Client: The target is a bacterial head-tail adaptor protein: MKSRFSRYNDGMLYVCEQRQQDTDFSAVKNARSMKDLNKILKLAYEERSKRDEDIQFAESIGRSLSMKVKTRSNEKVDSTKKITIGDKLYSIINIDHDRTAKEMYLYLEEERTIK

The starting minibinder is: SDPTLERIYRLLVRKVRESARMPGGITEKDARKALRQIRRIYLKYAAILEKVPKSEHQRVHWQAFQEMWKVYMKYARKAAARAAAAQ

Predicted starting complex, target first:
Amino acid sequence: MKSRFSRYNDGMLYVCEQRQQDTDFSAVKNARSMKDLNKILKLAYEERSKRDEDIQFAESIGRSLSMKVKTRSNEKVDSTKKITIGDKLYSIINIDHDRTAKEMYLYLEEERTIK
Amino acid sequence: SDPTLERIYRLLVRKVRESARMPGGITEKDARKALRQIRRIYLKYAAILEKVPKSEHQRVHWQAFQEMWKVYMKYARKAAARAAAAQ
Repeated sequence: MKSRFSRYNDGMLYVCEQRQQDTDFSAVKNARSMKDLNKILKLAYEERSKRDEDIQFAESIGRSLSMKVKTRSNEKVDSTKKITIGDKLYSIINIDHDRTAKEMYLYLEEERTIK
Repeated sequence: SDPTLERIYRLLVRKVRESARMPGGITEKDARKALRQIRRIYLKYAAILEKVPKSEHQRVHWQAFQEMWKVYMKYARKAAARAAAAQ
């Protein structure tokens, strides 16, 4: 049983949007540094073990599950957003809300290291 | 047709069939039952995907996968219980 003081203590993640530019959208479609991302939210997270069904779902839709995290629920987070943890960028495979606990699970696919 | 739902369906069909080829796996009779149930789920979600906007498709794909996975696991657990009782 986890106490409230031990929850979400594996680190901080940022929820990000790619910047849009008026003149050349192709110049921003591949973020190469933290400067190319608009950080909209910071969340404490807890890393969770990947179940076989989690891995199989990702593979069935052509994705690779790198990391599974639990955070408090936040409605600003949807599958169009990117996630950074440290120097790594992740796309969101799936979001699963536990509405009773007011938590959400983020199923993440590592895209690359951002310098 | 929805290519993502097709991939999910093919994965779960493959898992049932692979188990049925294994000693102590799902029996041939139970594999036929599992495949019929998985096909019904496929047809159900294919119809749902025609009605919902594309923004909802990721959630619907997740739901379809979970229902098919539950069928597979029901018969996989039954096979495991049968194998344990035979020891």

Consultant: All structures and binding effects here are computational predictions, with no experimental measurements behind them.

Client: Summarise what I8→Y in the binder does to binding.

Consultant: Greatly reduced binding is predicted. I8, in the binder's first helix, packs against I61 on a target helix. With tyrosine, the complex has no reliable modelled arrangement, so I can only infer that the large ring fits poorly where two aliphatic side chains meet.

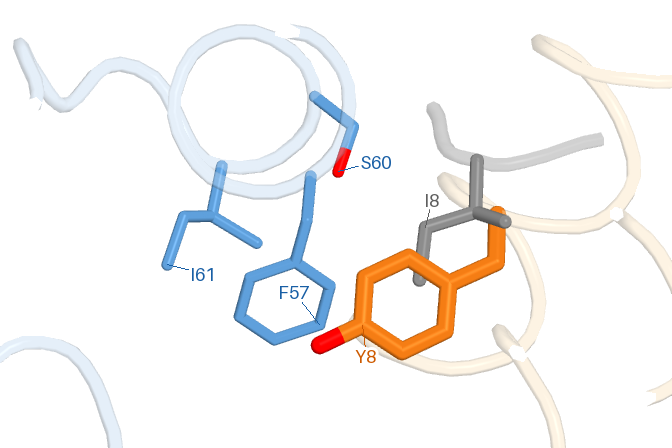
I8→Y near target F57, S60 and I61, with the old side chain gray, the new one orange and target residues blue. Dashes in these pictures mark polar contacts in a single prediction; the description keeps to bonds found in a majority of the models.

Client: Is F65→N likely to hurt the interaction?

Consultant: Yes, it likely hurts it badly. F65, in the binder's third helix, lies against target E53, Q56 and F57. The mutant cannot be placed confidently, perhaps because a small polar amide cannot replace that broad hydrophobic surface.

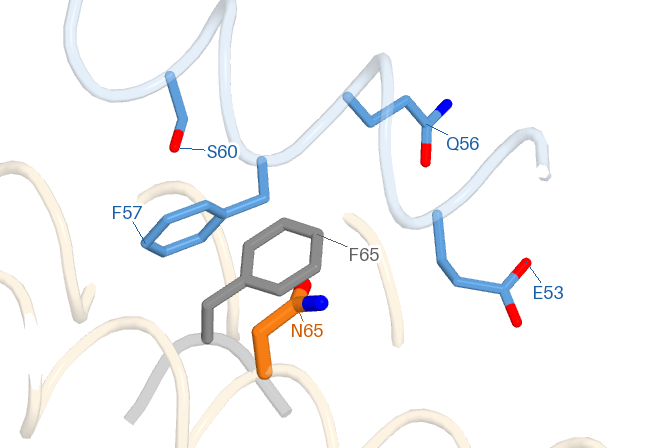
F65→N beside target E53, Q56, F57 and S60.

Client: Up, down or flat: how does I8→A affect binding?

Consultant: Down, in the prediction. The docking becomes uncertain, and alanine is probably too short to maintain isoleucine's packing on target I61.

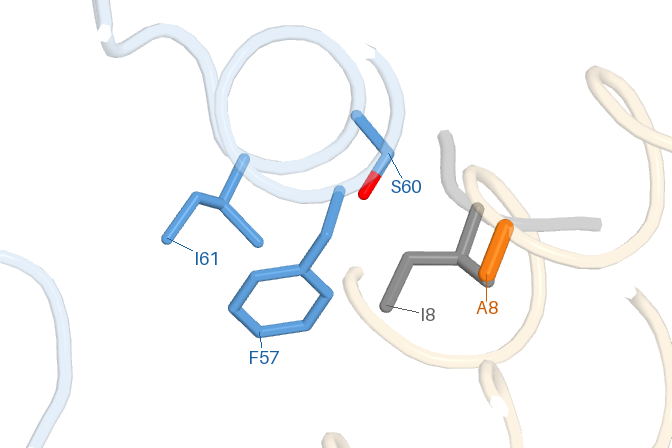
I8→A beside target F57, S60 and I61.

Client: What is the binding consequence of F65→Y?

Consultant: Weaker predicted binding, though the loss is milder than with asparagine. No dependable binding geometry emerges. Keeping the ring may preserve some fit to target E53, Q56 and F57, while the added hydroxyl may be awkward to accommodate.

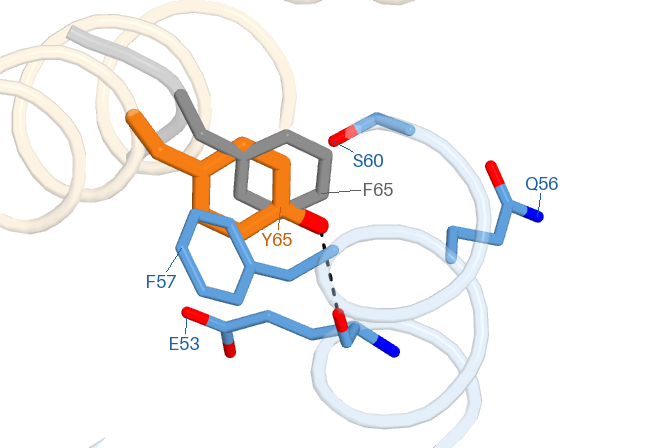
F65→Y with target E53, Q56, F57 and S60.

Client: Would R7→K harm the interaction?

Consultant: No, it should actually help. R7, in the first helix, hydrogen-bonds to the backbone of target S60, whereas lysine only grazes that residue. Meanwhile, binder Q58 trades a hydrogen bond to the target's I93 backbone for one to N94. These contacts don't clearly explain the gain. K7 joins the parent sequence.

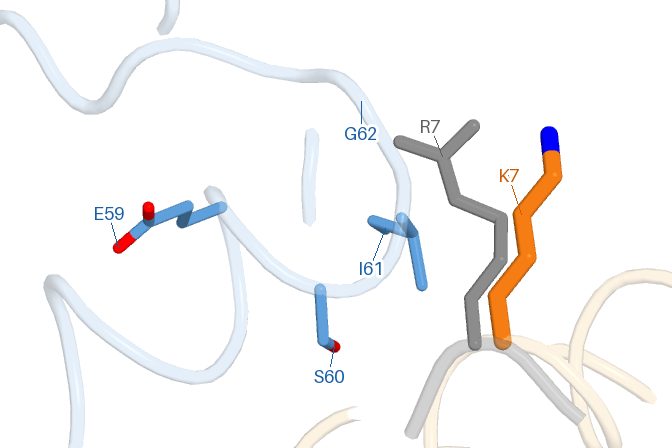
R7→K near target E59, S60, I61 and G62.

Client: Does binding go up, down or stay flat with W62→T?

Consultant: Far down, as modelled. W62, in the third helix, spans F57 on the target's helix and N94 and D96 on its strand. Threonine leaves the binder without a convincing placement, presumably because it is much too small to bridge them.

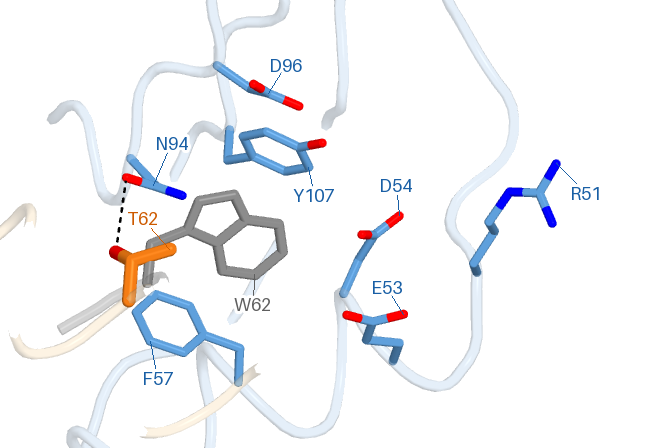
W62→T amid target residues including F57, N94 and D96.

Client: Sum up I8→A, now on the parent sequence carrying K7.

Consultant: Sharply reduced binding is predicted. Again the model cannot settle on a bound position, consistent with alanine leaving a gap beside target I61.

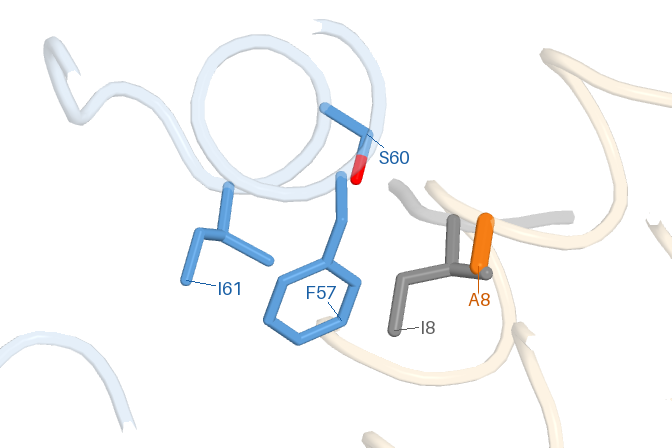
I8→A near target F57, S60 and I61.

Client: Is Q58→M likely to weaken the interaction?

Consultant: No, it is expected to strengthen it. Q58, in the third helix, hydrogen-bonds to target S79 and N94. Methionine gives up those bonds but packs against loop residue S79 and strand residues I93 and N94, while binder W62 gains contact with target E53. A flexible, nonpolar chain seems to fill this spot better than an amide. The parent sequence now carries K7 and M58.

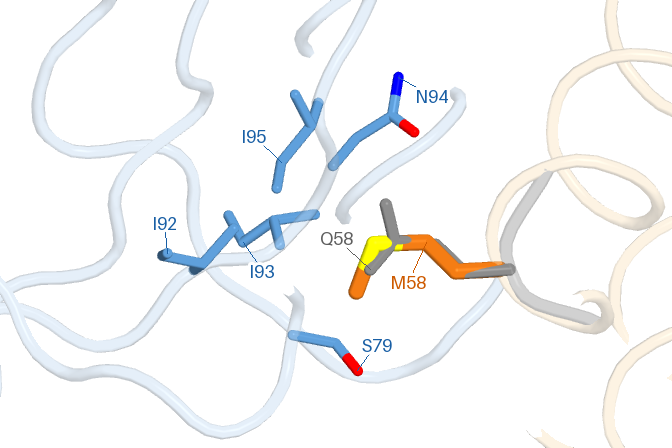
Q58→M beside target S79, I92, I93, N94 and I95.

Client: Up, down or flat for F65→A?

Consultant: Steeply down, by prediction, with no trustworthy model of the complex. Removing the ring probably strips away the packing on target E53, Q56 and F57. Alongside asparagine and tyrosine, this suggests that both bulk and a nonpolar ring matter here.

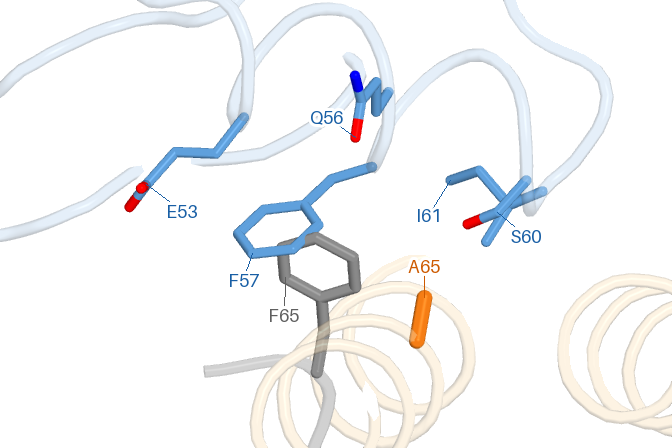
F65→A with target E53, Q56, F57, S60 and I61.

Client: Summarise the effect of W69→F.

Consultant: Much weaker computed binding. W69, further along the third helix, rests on target E53 and Q56, but phenylalanine retains only E53. The substitution keeps an aromatic ring, so the larger reach of tryptophan may be what counts.

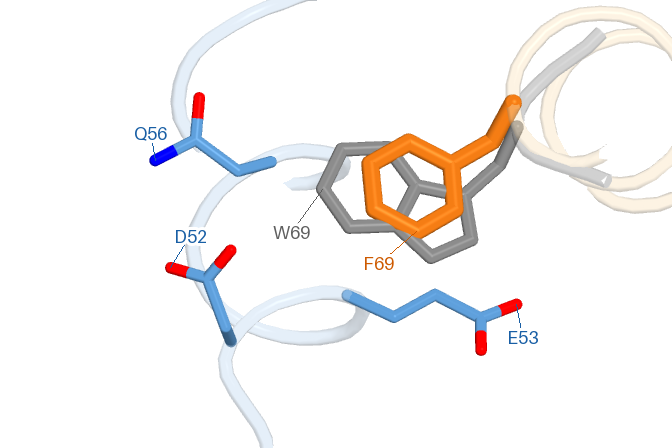
W69→F beside target D52, E53 and Q56.

Client: Could K7→F hurt binding?

Consultant: Yes, it likely hurts it severely. Lysine only brushes target S60, yet with phenylalanine the binder's placement becomes unreliable. That light contact does little to explain the loss. Possibly this position at the rim prefers a flexible, charged side chain.

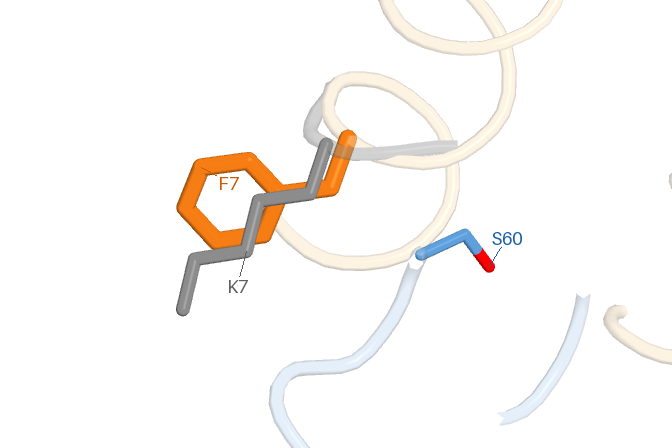
K7→F next to target S60.

Client: And K7→Y: up, down or flat?

Consultant: Well down, the prediction says. The bound arrangement is again unresolved. A hydroxyl does not rescue the ring, which suggests that aromatic bulk is a poor replacement for lysine near target S60.

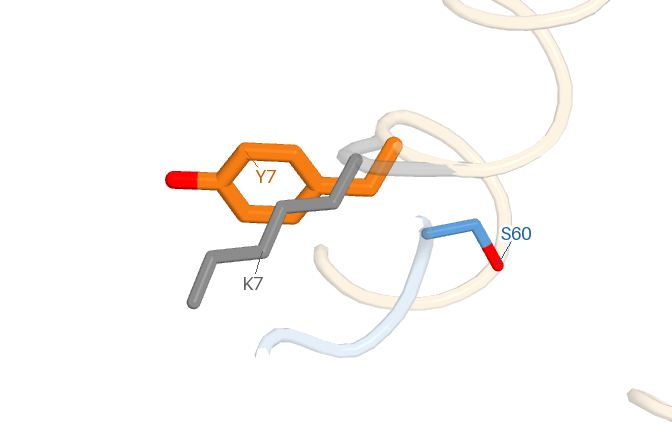
K7→Y next to target S60.

Client: What does I8→Y do on the parent sequence with K7 and M58?

Consultant: It greatly reduces predicted binding, as it does in the starting design. No credible docking appears, so the retained substitutions seem to make no extra room for a ring by target I61.

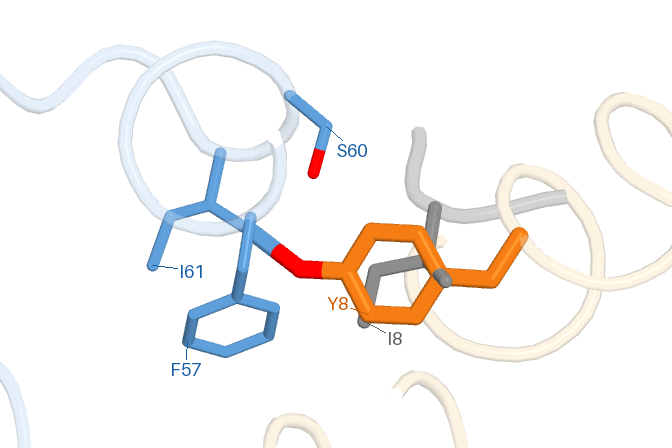
I8→Y with target F57, S60 and I61.

Client: Is I8→S likely to damage the interaction?

Consultant: Yes, a large loss is expected. Serine loses the packing on target I61 and only skims F57 and S60, while binder W62 loses its contact with target E53. With alanine and tyrosine also faring worse, position 8 appears to need a medium-sized hydrophobic side chain.

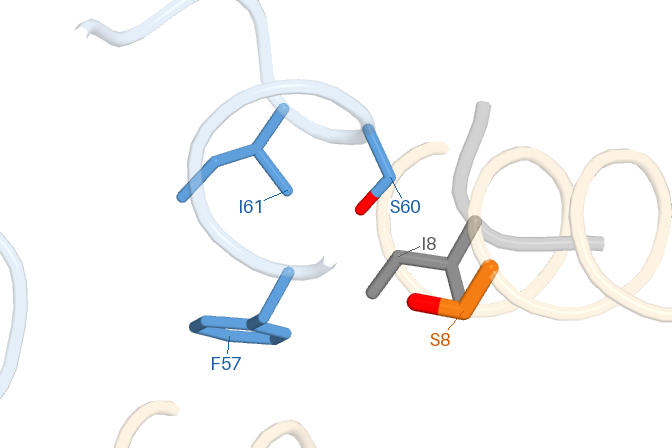
I8→S with target F57, S60 and I61.

Client: Which way does M58→Y move binding: up, down or flat?

Consultant: Strongly down, as computed. Methionine packs on target S79, I93 and N94, but tyrosine keeps only S79. Binder W62 again loses target E53, and binder R59 comes close to target R99, a potentially repulsive pairing of positive charges. The rigid ring may be unable to lie along the strand as methionine does.

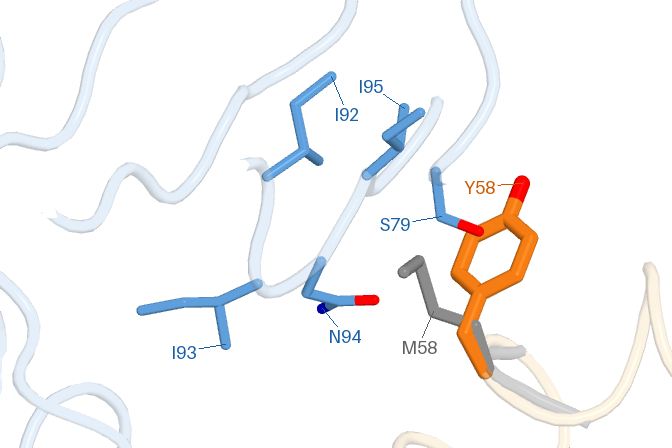
M58→Y beside target S79, I92, I93, N94 and I95.

Client: Summarise the consequence of L11→H.

Consultant: Enhanced binding is predicted. L11, in the first helix, packs on target Q56 and S60. Histidine hydrogen-bonds to Q56 and packs on E59 and S60. Binder K15 also gains contact with target Q56, and binder F65 with target S60. A ring that can both pack and hydrogen-bond plausibly suits this polar patch better than leucine. H11 enters the parent sequence.

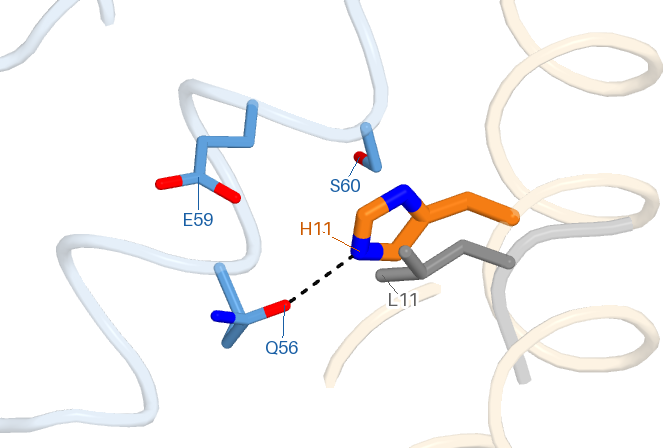
L11→H with target Q56, E59 and S60.

Client: Which design is best overall?

Consultant: The mutant with R7→K + L11→H + Q58→M, which has a confidently modelled interface and far better predicted binding than the start. Its sequence is: SDPTLEKIYRHLVRKVRESARMPGGITEKDARKALRQIRRIYLKYAAILEKVPKSEHMRVHWQAFQEMWKVYMKYARKAAARAAAAQ

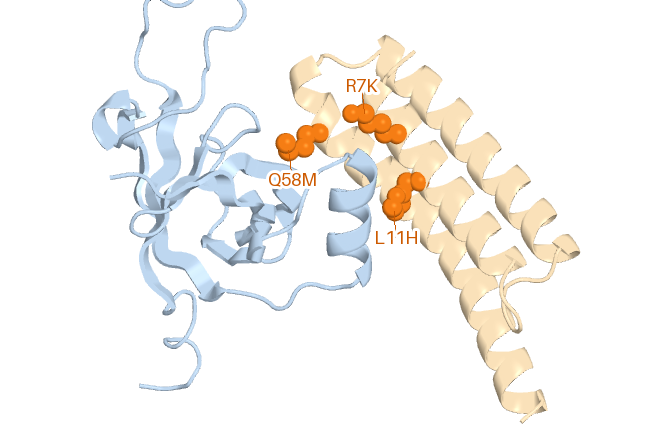
The whole final complex, with the target pale blue, the binder pale orange and side chains that differ from the start as orange spheres.

Client: What does this target want from a binder?

Consultant: The predictions favor covering the target's helix from D52 to I61 and the neighbouring strand from I92 to D96. On the binder's third helix, they favor large aromatics: W62 bridges target E53, F57, N94 and D96 and hydrogen-bonds to D96, F65 covers E53, Q56, F57 and S60, and W69 covers D52, E53 and Q56. Flexible, nonpolar M58 fits against target S79 and I92 to N94.

On the first helix, they favor isoleucine at 8 against target I61, histidine at 11 for its hydrogen bond to target Q56, and lysine at 7, despite its minimal contact. Binder T4 and K15 also pack on target I61 and Q56, respectively, though neither is varied here.

They argue against shrinking positions 8, 62, 65 or 69, adding a hydroxyl to F65, placing phenylalanine at 7, or putting tyrosine at 7, 8 or 58.